The target is the ATP-dependent Clp protease adapter protein ClpS from Agrococcus.

Target sequence: MTADTAEVPELTATSLGGDWATILWDDPVTLRPYVVRVLMRRFGYTASRADELTAQAEREGRAAVAHGSREEQEMHVAALHADGLVATLEKVPA

Starting minibinder: DERIERLIEEVERIARRMERESGFRIPPGPGQMLPEDLSREEYRRLLRRLFREALRDLRAFQRNPGNLRALIRAVRYAQALRAILRRLYQ

All structures and binding outcomes described here were computed, not measured.

## Candidate 1

S22Q+R73Q changed the binder's Ser22, which had no steady target contact, and Arg73, which formed a salt bridge with target Asp26 and lay against target Pro28. Computationally, this binder bound very unfavorably compared with the parent sequence (the best design so far, here the starting one). No reliable pose emerged. Losing the charge pair was the likelier cause, though the edits were not separated.

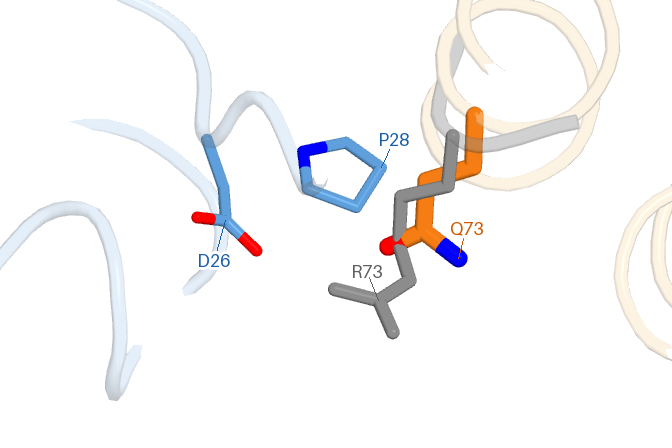
R73Q is shown with target Asp26 and Pro28, with the old side chain gray, the new one orange and target residues blue. In every panel, a dashed line is a polar contact in that particular model; a bond that most other predictions lack is treated as absent in the text.

## Candidate 2

R76N replaced an arginine that salt-bridged target Asp27, packed against Val86, and hydrogen-bonded to Thr30 and the Gly84 backbone. Judged against the parent sequence, it conferred greatly diminished predicted binding. The model could not place the binder confidently. Asparagine, short and neutral, presumably could not span that polar network.

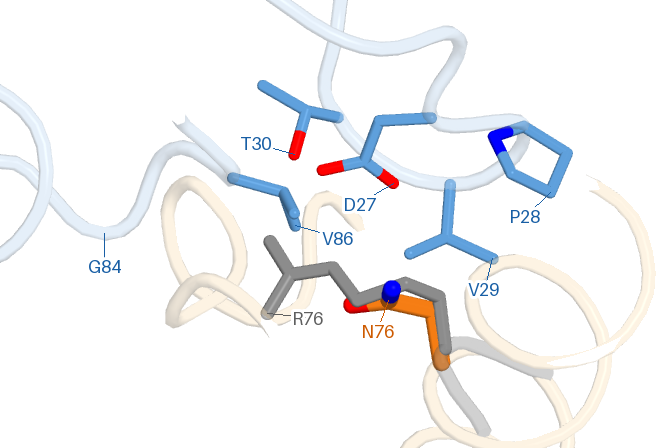
R76N, laid onto the earlier design's pose, is shown with target Asp27, Thr30, Gly84 and Val86.

## Candidate 3

F24S+P27S altered a binder loop where Phe24 rested on target Thr88, and Pro27 on target His81 and Val86. Introducing the pair sharply decreased predicted affinity. Neither serine held a contact, although binder Pro28 moved against target Leu85 and Val86. Small polar side chains probably buried too little surface.

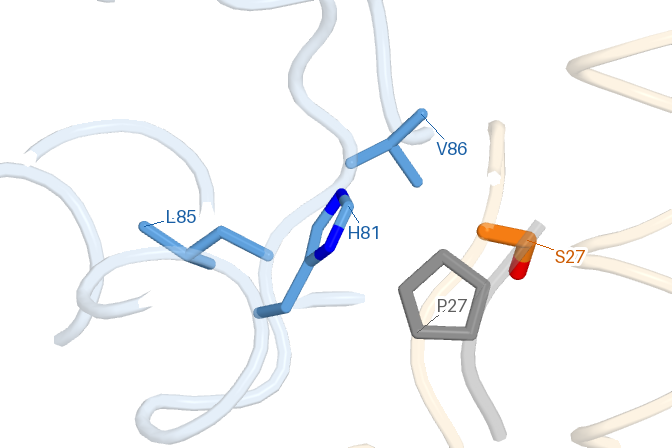
P27S is shown with target His81, Leu85 and Val86.

## Candidate 4

Q32K+L50F changed Gln32 in that loop and Leu50 in helix 2, neither steadily touching the target. Computationally, this binder bound favorably compared with the parent sequence, and both edits were carried forward. Lys32 packed against target Tyr34 and made a backbone-to-backbone hydrogen bond with target Leu31, while Phe50 reached target Val29. The broader interface plausibly helped, but neither edit could be credited alone.

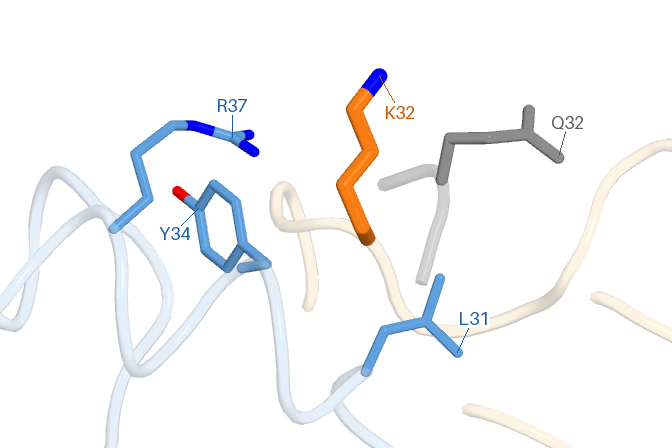
Q32K is shown with target Leu31, Tyr34 and Arg37, with the old binder laid onto the new pose.

## Candidate 5

M33I swapped a loop methionine that lay against target Val29. Judged against the parent sequence, it conferred essentially no change in predicted binding and was not kept. Ile33 only grazed Val29, suggesting that this parent could tolerate a looser contact there.

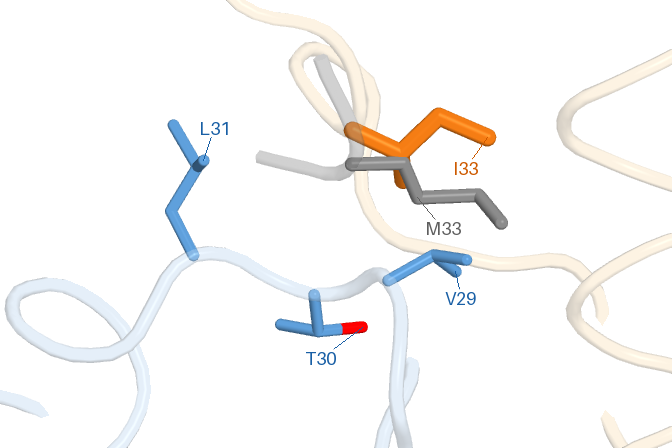
M33I is shown with target Val29, Thr30 and Leu31.

## Candidate 6

G31Y added a ring at a loop glycine with no lasting target contact. Introducing it left predicted affinity about unchanged, and the parent sequence stayed. Tyr31 packed against target Tyr34, Asp83 and Gly84. Perhaps the added surface was offset by losing glycine's backbone freedom.

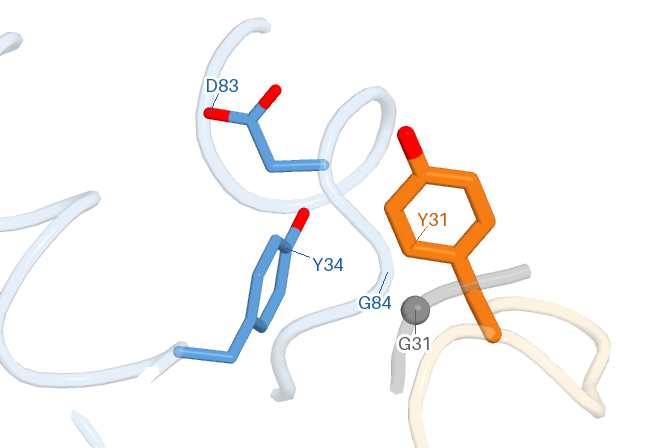
G31Y is shown with target Tyr34, Asp83 and Gly84.

## Candidate 7

D37G removed a loop aspartate that did not engage the target. Computationally, the binder carrying it bound favorably and became the parent sequence. Gly37 made no steady contact either, but binder Arg76 now also packed against target Val29. The benefit was probably indirect, from a freer loop or one less negative charge facing an acidic target.

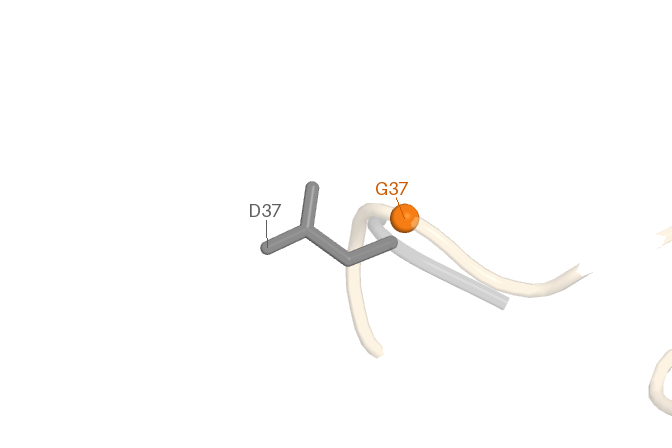
D37G is shown with no target residue close enough to draw.

## Candidate 8

R73F replaced the helix 3 arginine that salt-bridged target Asp26 and lay against target Pro28. Judged against the parent sequence, it conferred much weaker predicted binding. No dependable pose was found. An aromatic ring can pack against proline but cannot balance a carboxylate, so this and the earlier glutamine both pointed to a need for positive charge.

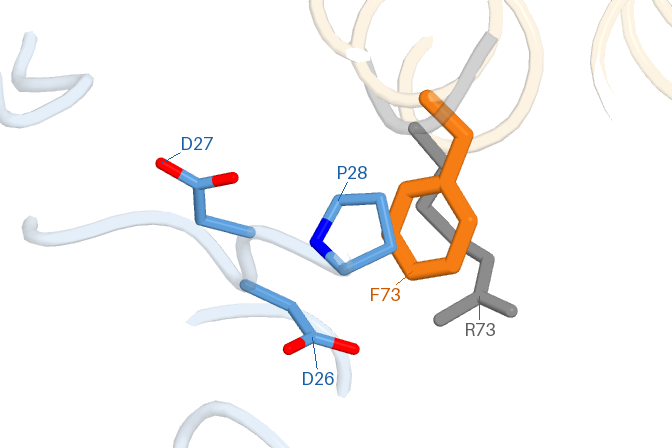
R73F is shown with target Asp26, Asp27 and Pro28.

## Candidate 9

A80K lengthened a helix 3 alanine that sat against target Val29. Introducing it greatly decreased predicted affinity. Lys80 still touched Val29, and binder Phe24 gained target Trp25, but Arg73 lost its salt bridge to target Asp26 and Arg76 its hydrogen bond to target Thr30. A long, charged side chain at this hydrophobic spot likely displaced the helix.

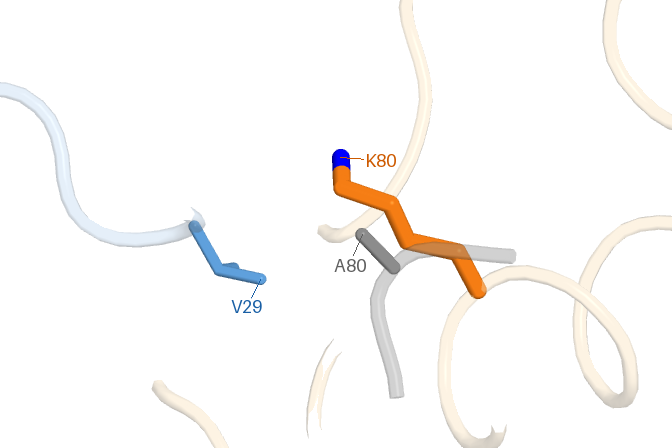
A80K is shown with target Val29.

## Candidate 10

R25T+M33I changed loop residues Arg25, which hydrogen-bonded to target His81, and Met33, which contacted target Val29. Computationally, this binder bound unfavorably compared with the parent sequence. Thr25 merely brushed His81 and Ala87. Ile33 shifted onto target Thr30 and Tyr34, which binder Pro30 gave up, and Arg76 left Val29. Either the lost hydrogen bond or the rearranged loop could have been responsible.

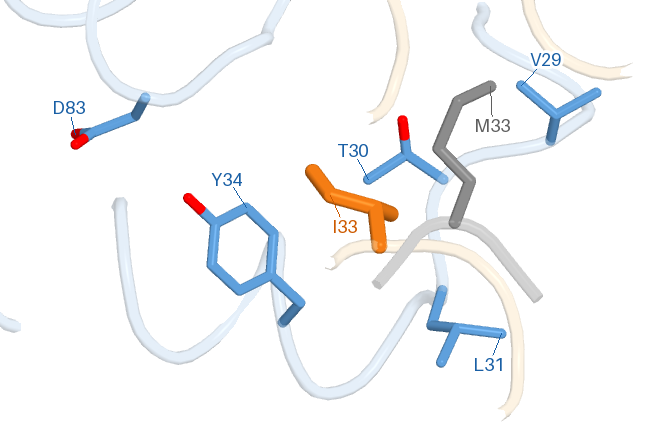
M33I is shown with target Val29, Thr30, Leu31, Tyr34 and Asp83.

## Candidate 11

F24Y added a hydroxyl to the ring resting on target Thr88. Judged against the parent sequence, it conferred greatly diminished predicted binding. Tyr24 kept that contact and Phe50 touched target Val29, but binder Arg25, Ile26 and Pro30 lost target His81, Val86 and Thr30, respectively. Accommodating the hydroxyl may have unseated the loop, and together with the serine result this suggested a preference for a nonpolar ring.

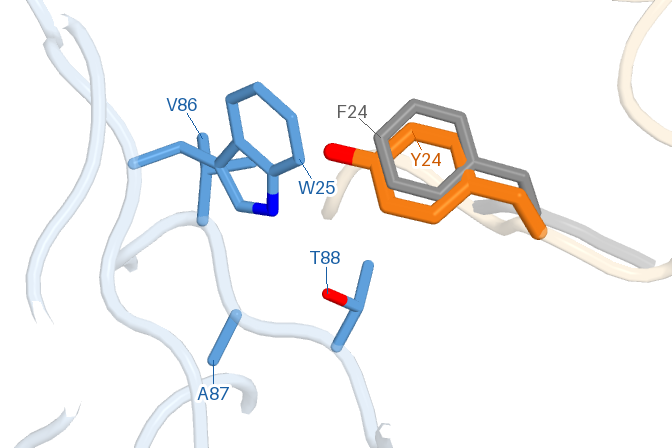
F24Y is shown with target Trp25, Val86, Ala87 and Thr88.

## Candidate 12

M33I alone again replaced the methionine on target Val29, now in the parent containing Gly37. Introducing it sharply decreased predicted affinity. Ile33 still packed against Val29, but binder Pro30 lost target Thr30 and Arg76 lost Val29. Since the same edit had been neutral before D37G, the β-branched side chain apparently fitted poorly in the loop arrangement that came with the glycine.

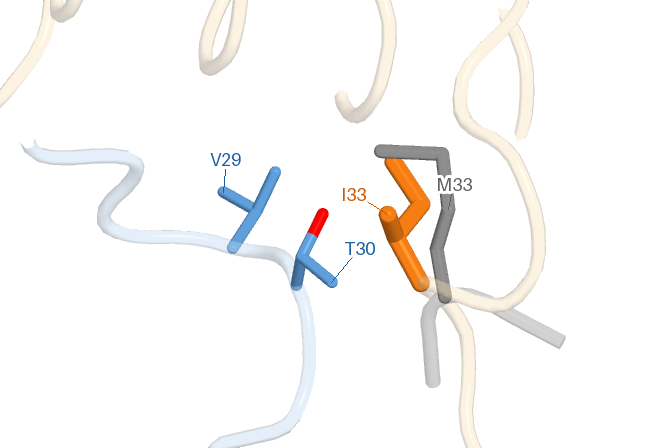
M33I is shown with target Val29 and Thr30.

## Candidate 13

P28A replaced a binder loop proline that only skimmed target Gly84. Computationally, this binder bound less favorably than the parent sequence. Ala28 made no steady contact, and Arg76 lost target Val29 while Phe50 gained it. The proline probably mattered more for stiffening the loop than for touching the target.

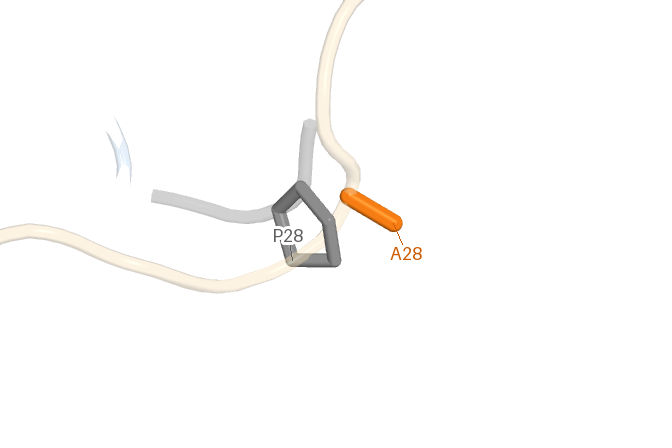
P28A is shown with no target residue near enough to draw.

## Candidate 14

L34F enlarged a binder loop leucine in glancing contact with target Leu31. Judged against the parent sequence, it conferred diminished predicted binding. Phe34 found no partner on the target. Although Phe50 met target Val29, binder Arg25 lost its hydrogen bond to His81 and Pro30 slipped off Thr30, suggesting that the bulkier ring disturbed the loop.

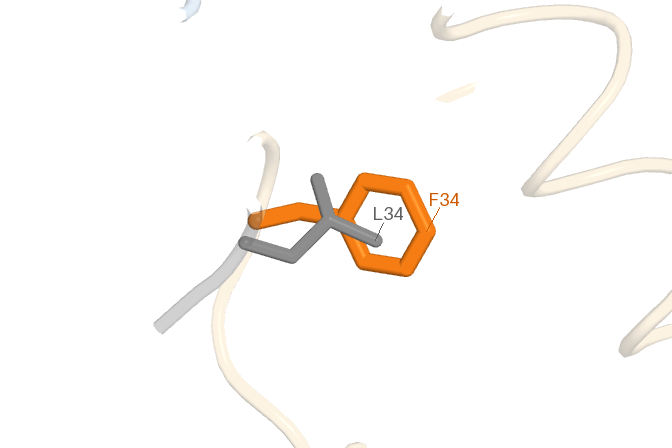
L34F is shown with no target residue within drawing range.

## Candidate 15

D1M+N64D changed the binder's first residue and a loop asparagine, neither of which engaged the target. Introducing them left predicted affinity essentially unchanged, and they were not retained. Met1 and Asp64 likewise made no steady contacts, consistent with positions outside the interface.

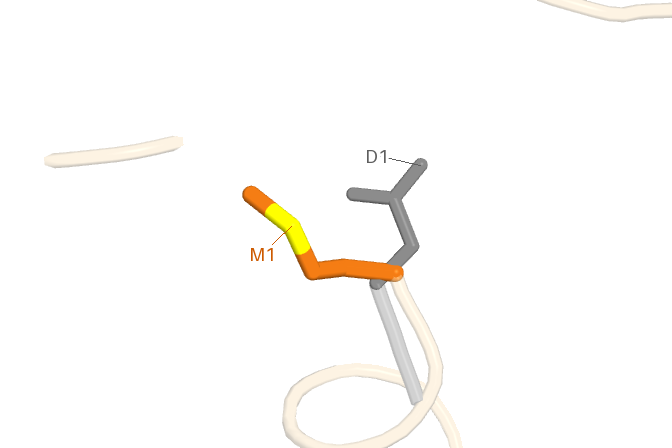
D1M is shown with the old binder laid onto the new pose and no target residue close enough to draw.

## Candidate 16

S22L+M33I changed Ser22 in helix 1, which had no lasting target contact, and Met33, which lay against target Val29. Computationally, this binder bound far less favorably than the parent sequence. Leu22 stayed clear of the target. Ile33 spread across target Val29, Thr30 and Tyr34, and Phe50 reached Val29, but binder Pro30 lost Thr30 and Tyr34, and Ile26 lost Val86. M33I alone had been similarly costly in this parent, so the leucine need not have contributed.

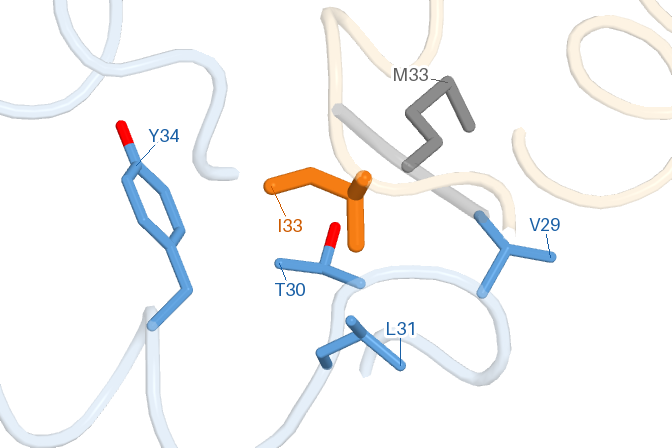
M33I is shown with target Val29, Thr30, Leu31 and Tyr34.

## Candidate 17

M33I+F51Y paired the same swap beside target Val29 with an edit at Phe51, a helix 2 residue not engaging the target. Judged against the parent sequence, the pair conferred diminished predicted binding. Tyr51 made no steady contact, Ile33 scarcely reached Val29, and Arg76 lost it. The contacts did not explain why the drop was milder than with M33I alone.

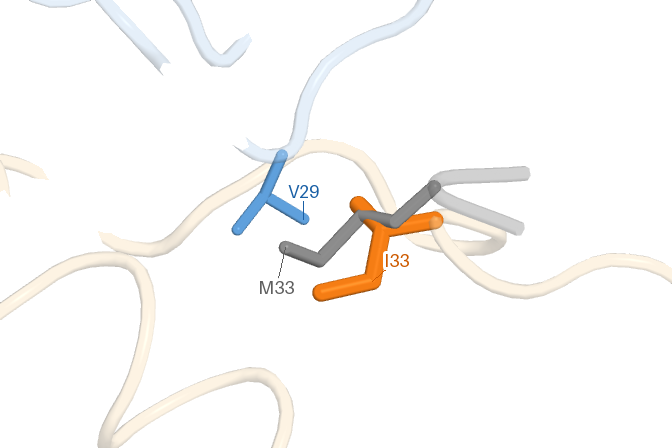
M33I is shown with target Val29.

## What the target wants

The best design was candidate 7, carrying Q32K+D37G+L50F. It had a confidently modelled interface and far better predicted binding than the starting design.

Final sequence: DERIERLIEEVERIARRMERESGFRIPPGPGKMLPEGLSREEYRRLLRRFFREALRDLRAFQRNPGNLRALIRAVRYAQALRAILRRLYQ

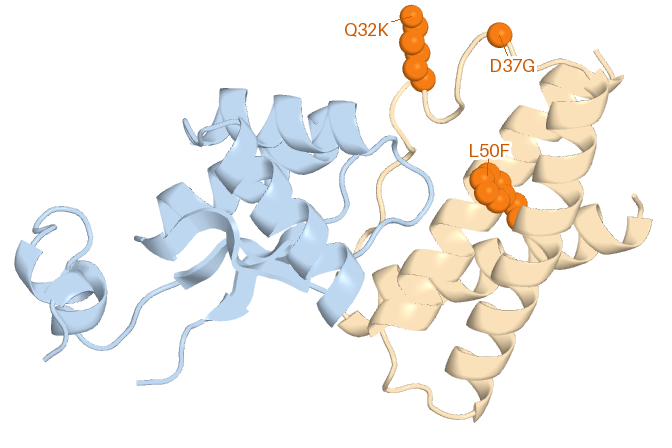
The whole final complex is shown with the target pale blue, the binder pale orange and side chains that differ from the start as orange spheres.

On helix 3, the predictions favored long, positive side chains facing the target's acidic loop: Arg73 against Asp26, and Arg76 against Asp27, Thr30 and the Gly84 backbone. They also favored a small nonpolar residue at position 80, against target Val29. Binder Arg69 supplied another salt bridge to Asp26, Leu68 and Ile72 covered target Trp25, and Tyr77 lay on target Pro28 and Val29, although these positions were never varied.

In the binder's long loop, the predictions favored phenylalanine at 24 against target Thr88, proline at 28, glycine at 37 and, alongside that glycine, unbranched methionine at 33 against Val29. Arg25, hydrogen-bonded to target His81, and Pro27, packed against His81 and Val86, also looked worth keeping, though each was only edited in a pair. Lys32 and Phe50 helped as a pair, but neither held a steady contact in the final model.

The predictions disfavored neutralizing Arg73 or Arg76, a long charged residue at 80, a polar group at 24 and extra bulk at 34. New contacts brought little when they displaced those already seating the loop and helix.